How loop changes alter a nanobody's predicted grip on a bacterial toxin

The target is a cytotoxic translational repressor from a toxin-antitoxin stability system of Pseudomonadota, and the sequence used here may be one domain of it. Toxins of this family are normally held in check by a partner antitoxin.

Target sequence: MTWTVILTGRAYKQLKKLPTTIQDLADAAIHDLEAAGPKPMGWDVRKTGDDEYRLRLTYRYRMRYRVVGGQLQIEVFYLGHRKDAYR

The binder is a nanobody, a single antibody domain that meets its target mainly through three loops, CDR1, CDR2 and CDR3. Residues are numbered sequentially along each chain shown, not by an antibody scheme.

Starting binder sequence: QVKLEESGGGLVQAGGSLRLSCAASERIHRLASMAWFRQAPGAEREFVAVIRWRDGSTYYADSVKGRFTISRDNAKVTVYLQMNNLKREDTAVYFCAVAFTSNLLRGPDYYHYWGQGTQVTVSS

Predicted starting complex, target first:
Amino acid sequence: MTWTVILTGRAYKQLKKLPTTIQDLADAAIHDLEAAGPKPMGWDVRKTGDDEYRLRLTYRYRMRYRVVGGQLQIEVFYLGHRKDAYR
Amino acid sequence: QVKLEESGGGLVQAGGSLRLSCAASERIHRLASMAWFRQAPGAEREFVAVIRWRDGSTYYADSVKGRFTISRDNAKVTVYLQMNNLKREDTAVYFCAVAFTSNLLRGPDYYHYWGQGTQVTVSS
Repeated sequence: MTWTVILTGRAYKQLKKLPTTIQDLADAAIHDLEAAGPKPMGWDVRKTGDDEYRLRLTYRYRMRYRVVGGQLQIEVFYLGHRKDAYR
Repeated sequence: QVKLEESGGGLVQAGGSLRLSCAASERIHRLASMAWFRQAPGAEREFVAVIRWRDGSTYYADSVKGRFTISRDNAKVTVYLQMNNLKREDTAVYFCAVAFTSNLLRGPDYYHYWGQGTQVTVSS
């Protein structure tokens, strides 16, 4: 089944500020989330809370998201440096 | 903040054509989609058409399919709605909107930024 993946306004602004190579990785990760849901194969994903996840784009960059509406919808709420991911 | 400004509305005879434009204040990321909605007096906002920014894929409401065409111009950061063979039931305020998703979504609640709207009036 296909998952709906939507960015928050904050995450969209963060995405636009990332280096282009990191934006490409985020695009690839989002497509894999759409196809496979919150734990796509090939990505370093860890559960960080109730229905919340962290995906490693590179050593320095993280994507954080949550499953909303019970299933089949993911909200990406963070894209940025690992140092600031939980602040 | 993406600001959206619609233009191109007006009065037109039934059977006629209009082209609406919606200019965005900043570049639209490939992971976003833009859509047109419309609202007639006393009615709920109705989905019209949506375009995925990345590849230009489109989806239309059944009521406008074959008569309306949504398109975009990346260089001008503008989305268009070409409306042909207009009918009295097309009379409405037309809004453009952006959602931060590559999914072609029809629900207005998915859309984060909205324009102020442009009036289209189709006379008999």

The site on the target combines an edge strand, T4 to L7, with the loop and helix that follow it, including G9, Y12, L15 and K16, and a second helix carrying Q23, D24, D27, H31 and E34. It therefore offers exposed strand backbone, greasy patches and charges of both signs. In the starting model, CDR1 lay along the helices and CDR3 along the strand. Structures and effects alike were computed, not measured: each effect came from comparing the interface scores a structure prediction model gave to two designs. Each round below tested its replacements on the working design, the best one so far.

The first round tried Y113L, near the end of CDR3. Y113 of the binder had no steady contact with the target. The new version was predicted to bind about equally well, so the working design stayed as it was. L113 made no steady contact either, which probably explains why exchanging an aromatic side chain for a smaller greasy one mattered so little.

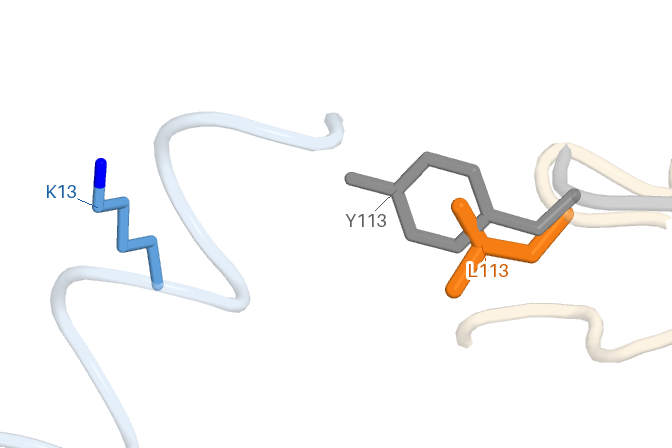
Y113L near target residue K13, with the old side chain in gray, the new one in orange and the target in blue. In every panel, a dashed line is a polar contact in that particular model; the text counts only contacts that most of the models share.

The second round joined two CDR3 replacements, N103Y/Y113A. The side chain of N103 hydrogen-bonded to the backbone of the target's V5 and rested against T4, while Y113 still touched nothing steadily. The pair was predicted to bind far worse and was dropped. The model no longer gave a trustworthy placement. Tyrosine is much bulkier than asparagine and lacks its amide, which may be the trouble, though the pair was not tested apart.

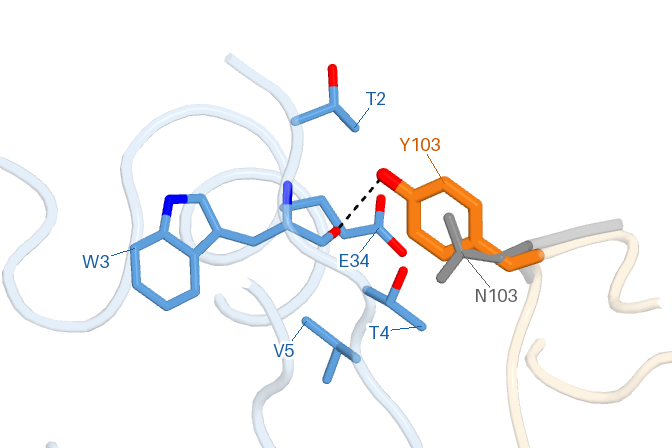
N103Y beside target residues T2, W3, T4, V5 and E34.

Next came F100V, at the start of the CDR3 stretch that meets the target. F100 shared a backbone-to-backbone hydrogen bond with L7, and its ring lay against L7, G9 and Y12. With valine there, binding was predicted to be far worse, and F100 was kept. The contacts could not be placed with confidence. A likely reason is that valine is smaller and has no aromatic ring to cover that greasy patch.

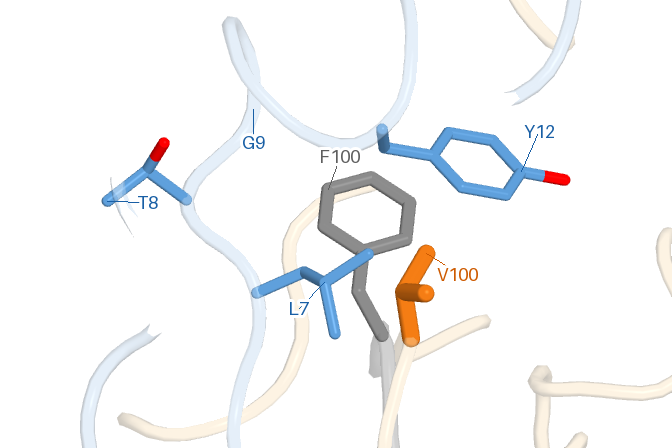
F100V beside target residues L7, T8, G9 and Y12.

In the following round, H29G changed the middle of CDR1. H29 used its backbone to hydrogen-bond to Y12, while its side chain nestled against Y12, L15 and K16 and hydrogen-bonded to Q23. The replacement was predicted to bind far worse, and the working design kept its histidine. No reliable pose came back. Glycine has no side chain, so it could not replace the histidine's packing or its bond to Q23, which probably accounts for much of the loss.

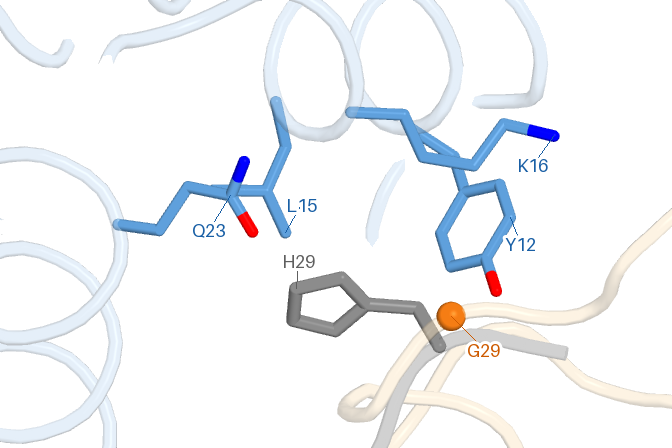
H29G beside target residues Y12, L15, K16 and Q23.

E26D/I28D then altered two more CDR1 positions. E26 formed a salt bridge with the target's K16, and I28 only grazed Y12. Together the replacements were predicted to bind far worse, so neither was carried forward. The new contacts were too uncertain to read. Aspartate keeps the negative charge of E26 but is shorter, and at position 28 it puts a charge where a greasy side chain had been; either could have hurt, and this round cannot say which.

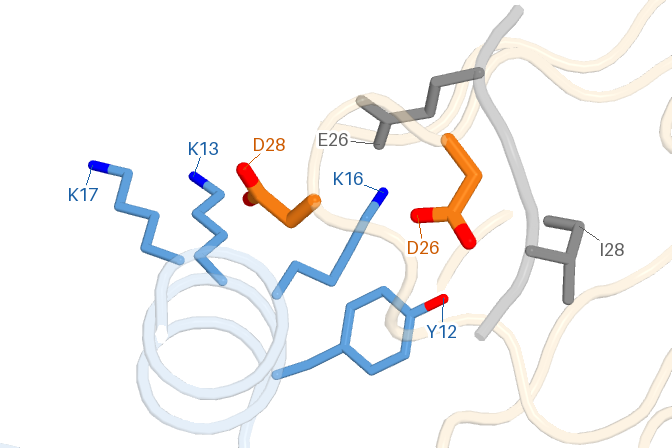
E26D and I28D laid onto the earlier design's pose, near target residues Y12, K13, K16 and K17.

Another round paired E26K with T101K. E26 was the salt-bridge partner of K16, and T101, in CDR3, hydrogen-bonded through its side chain to the backbone of V5 while lying against I6. E26K/T101K was predicted to bind far worse and went no further. The model lost confidence in the interface. Lysine at 26 would set positive charge against positive K16, and lysine at 101 would bring charge to a greasy neighbor, so both may have contributed.

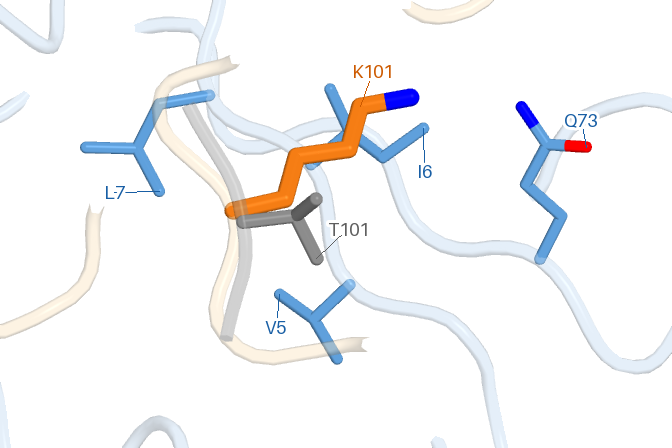
T101K laid onto the earlier design's pose, near target residues V5, I6, L7 and Q73.

R30K/L105F was next. R30, in CDR1, made salt bridges with D24 and D27 of the target, and L105, in CDR3, sat against T4 and I6. This pair, too, was predicted to bind far worse, and both original residues stayed. No dependable contacts emerged for either newcomer. Lysine preserves the positive charge, so the fault may lie in its different shape or in the larger ring at 105; the two were never separated.

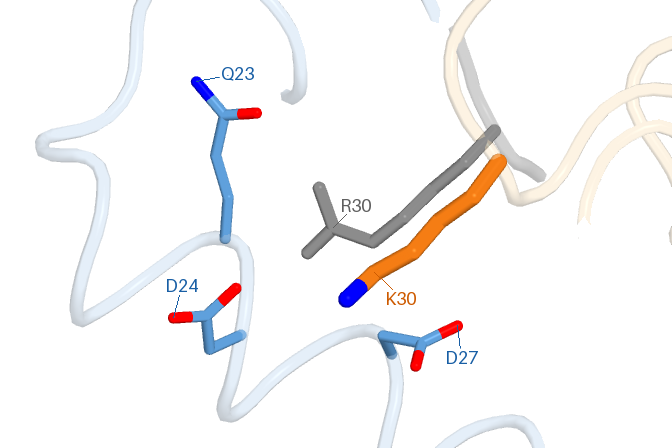
R30K beside target residues Q23, D24 and D27.

Position 100 came up again with F100S. The phenylalanine was still bonded to L7 through its backbone and covering L7, G9 and Y12. Serine was predicted to bind worse, and the working design did not change. Its pose was uncertain. Serine is small and polar, a poor substitute for a ring on a greasy surface, although the contacts do not explain why the predicted drop was smaller than valine's.

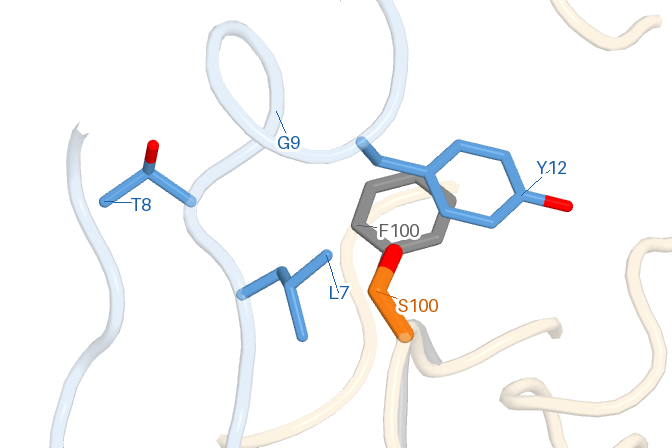
F100S beside target residues L7, T8, G9 and Y12.

The next round combined E26L in CDR1 with S102R in CDR3. E26 held its salt bridge with K16, while S102 made only light contact with E34. The combination was predicted to bind worse and was set aside. Neither new side chain could be placed reliably. Leucine cannot pair with K16, a plausible cost, and any attraction between arginine and the negative E34 was evidently not enough to rescue the pair.

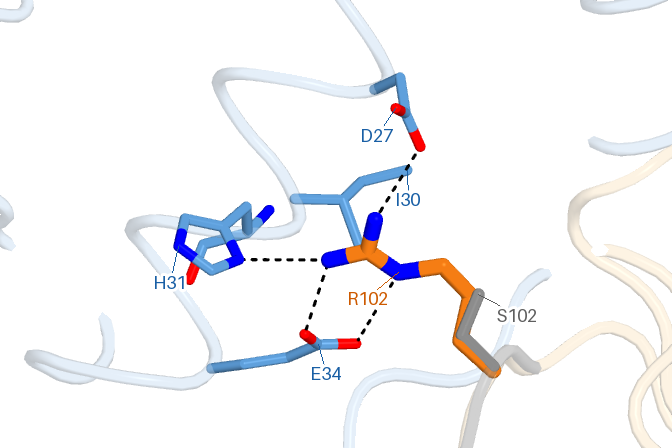
S102R beside target residues D27, I30, H31 and E34.

S102D/Y110L stayed within CDR3. S102 grazed E34, and Y110 rested against I6. The prediction was again for worse binding, and the working design held. This time the model did show contacts: D102 sat near E34, L110 moved to Q73, and H112 picked up I6, but L31 let go of D27 and L105 lost both T4 and I6. Two negative charges close together, along with the lost packing, probably weakened the fit, though the share of each replacement is unknown.

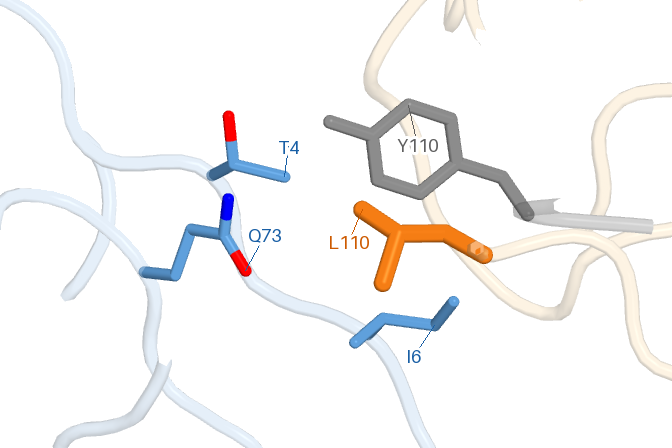
Y110L beside target residues T4, I6 and Q73.

I28D returned in the next round, now beside H112A. I28 brushed Y12 from CDR1, and H112, late in CDR3, lightly met G9. The pair was predicted to bind far worse, and both were rejected. Its contacts could not be trusted. A charge in place of the greasy I28 is again a possible cause, but the loss of the histidine side chain came with it.

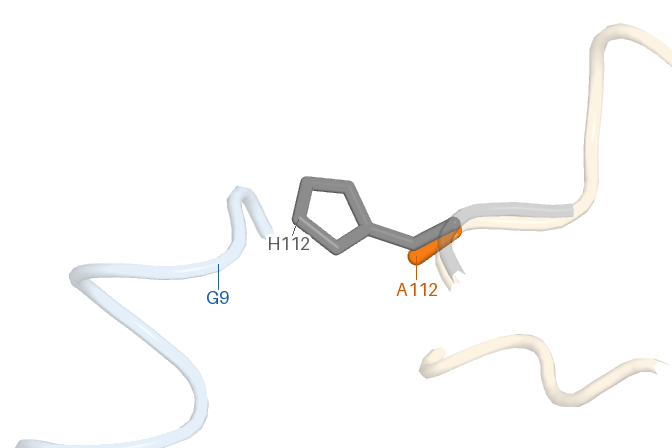
H112A laid onto the earlier design's pose, near target residue G9.

CDR2 had its first test with R54L. R54 made only passing contact with D27 and H31 of the target. Leucine there was predicted to bind far worse, and the arginine remained. The new pose was not reliable, and contacts as slight as those of R54 do not explain so large a drop.

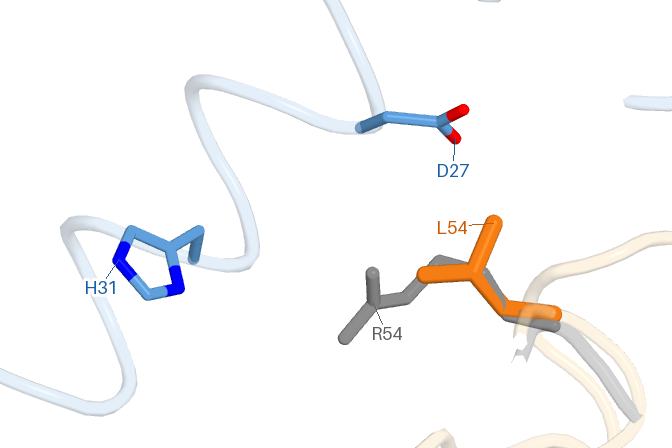
R54L beside target residues D27 and H31.

F100L/T101E changed two neighbors in CDR3. F100 covered L7, G9 and Y12 and bonded to L7 through its backbone; T101 reached the backbone of V5 and lay against I6. The double replacement was predicted to bind far worse and was not kept. No confident contacts were recovered. Leucine is greasy but has no ring, and glutamate brings a charge close to I6, so either may be at fault.

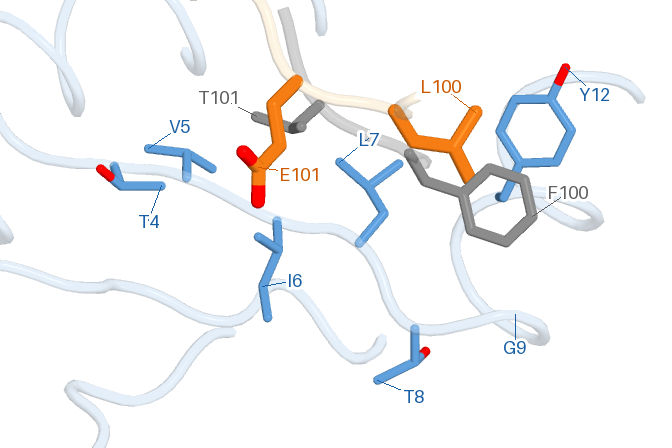
F100L and T101E beside target residues T4, V5, I6, L7, T8, G9 and Y12.

R54Q tested a polar, uncharged side chain at the same CDR2 position. R54 still made its faint contact with D27 and H31. Glutamine was predicted to bind worse, so R54 stayed. Q54 grazed the same two residues, which means the visible contacts do not account for the result.

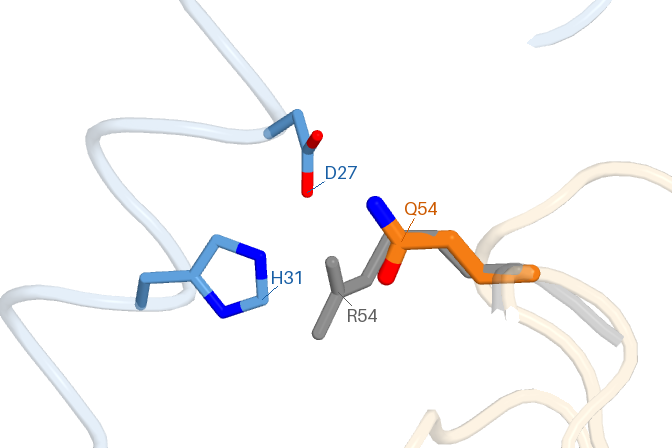
R54Q beside target residues D27 and H31.

T101N followed, a single replacement in CDR3. T101 combined a side-chain hydrogen bond to the backbone of V5 with packing against I6. Asparagine was predicted to bind far worse, and threonine was retained. The model could not settle the new contacts. Asparagine can hydrogen-bond, but it lacks threonine's greasy methyl group, which may matter beside I6.

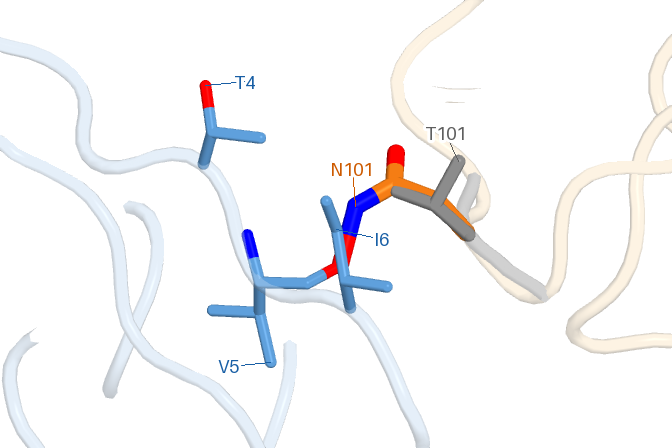
T101N beside target residues T4, V5 and I6.

Then came N103Q, which lengthens the side chain by one carbon and keeps its amide. N103 had been bonded to the backbone of V5 and resting against T4. The change was predicted to bind far better, and it became part of the working design. Q103 hydrogen-bonded to the backbone of both W3 and V5 and lay against E34, while the binder's Y110 gained contact with T4. The extra length probably let the same amide chemistry reach more of the strand.

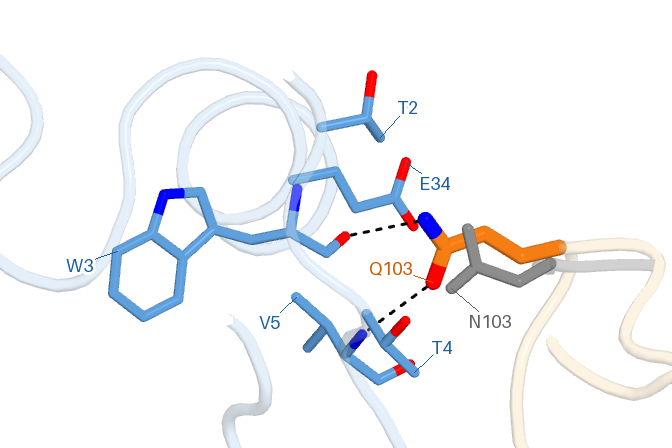
N103Q beside target residues T2, W3, T4, V5 and E34.

On that new working design, R54G was combined with H112Q. R54 now had no steady contact with the target, and H112 lightly met G9. The pair was predicted to bind better, and both replacements were carried forward. Q112 formed a side-chain hydrogen bond to the backbone of L7, whereas G54 touched nothing steadily. The new bond is the likelier source of the gain, but R54G was not tested alone, so its part remains open.

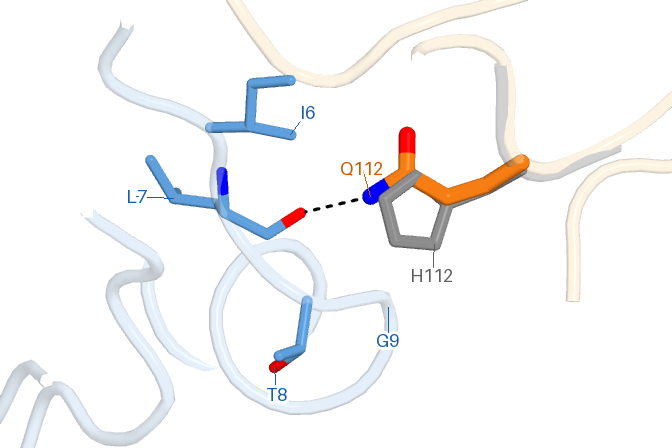
H112Q beside target residues I6, L7, T8 and G9.

The round after that tried I28L/T101I. I28 skimmed Y12, and T101 kept its bond to the backbone of V5 and its packing on I6. The pair was predicted to bind far worse, and the working design was left alone. Its interface was not modelled with confidence. Isoleucine is greasy enough for I6 but has no side-chain group that can hydrogen-bond to V5, a likely handicap, though I28L may also have played a part.

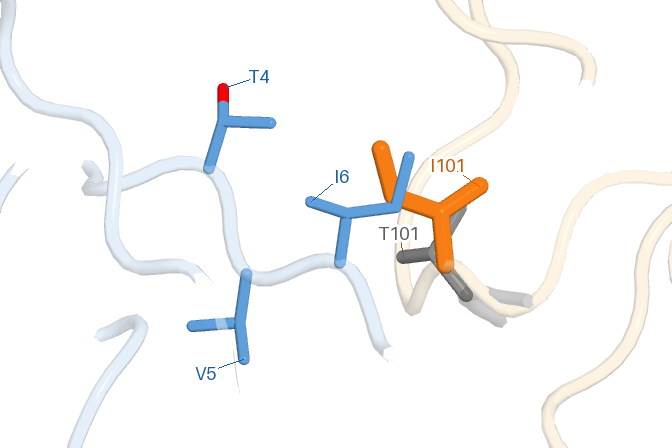
T101I beside target residues T4, V5 and I6.

That was the last round. The best design overall carries N103Q/R54G/H112Q and is predicted to bind far better than the starting nanobody.

Final binder sequence: QVKLEESGGGLVQAGGSLRLSCAASERIHRLASMAWFRQAPGAEREFVAVIRWGDGSTYYADSVKGRFTISRDNAKVTVYLQMNNLKREDTAVYFCAVAFTSQLLRGPDYYQYWGQGTQVTVSS

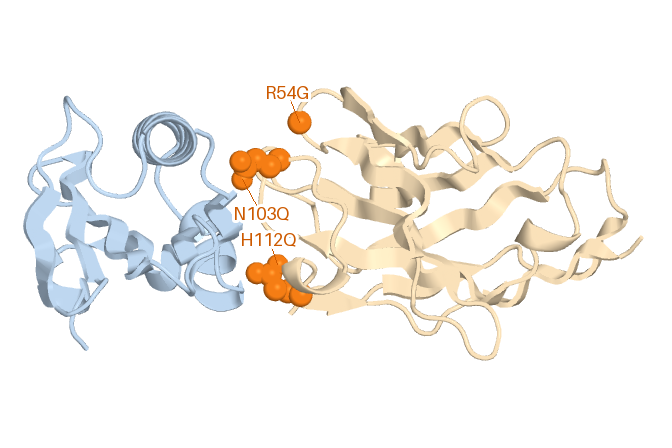
The whole final complex, with the target in pale blue, the binder in pale orange and the side chains that differ from the start as orange spheres.

What, then, does this target want from a binder? Along the edge strand, the predictions favor CDR3 side chains that can hydrogen-bond to exposed backbone. At 103, a long amide was preferred: glutamine over asparagine, with tyrosine faring badly in a pair. At 112, glutamine did well, though only alongside R54G. At 101, threonine outdid every alternative. Asparagine failed there by itself, while lysine, glutamate and isoleucine failed in pairs, a pattern that fits a need for a small side chain both polar and greasy.

The patch formed by L7, G9 and Y12 favors an aromatic side chain at 100. Valine and serine each lost ground alone, and leucine did so in a pair. Nearby, L105 and Y110 supply packing against I6, and Y110 also meets T4; replacements at both were tried only in pairs, so keeping them is the cautious choice.

On the helices, H29 deserves to stay, since glycine was predicted to be far worse. A negative residue at 26 suits K16, and the longer glutamate looks preferable to aspartate, while R30 suits D24 and D27; the evidence at both positions comes only from pairs. R27 bonds to K16 through its backbone but also brings a like charge close to it, and no replacement was tried there.

Some things are best avoided: trimming the ring at 100, putting a charge at 101, and, more tentatively, placing a negative charge at 28 or near E34. Position 54 stays puzzling, because leucine and glutamine were each predicted to be worse in the earlier design, yet glycine was accepted in the later one together with H112Q. Position 113 tolerated leucine and seems to offer little to gain.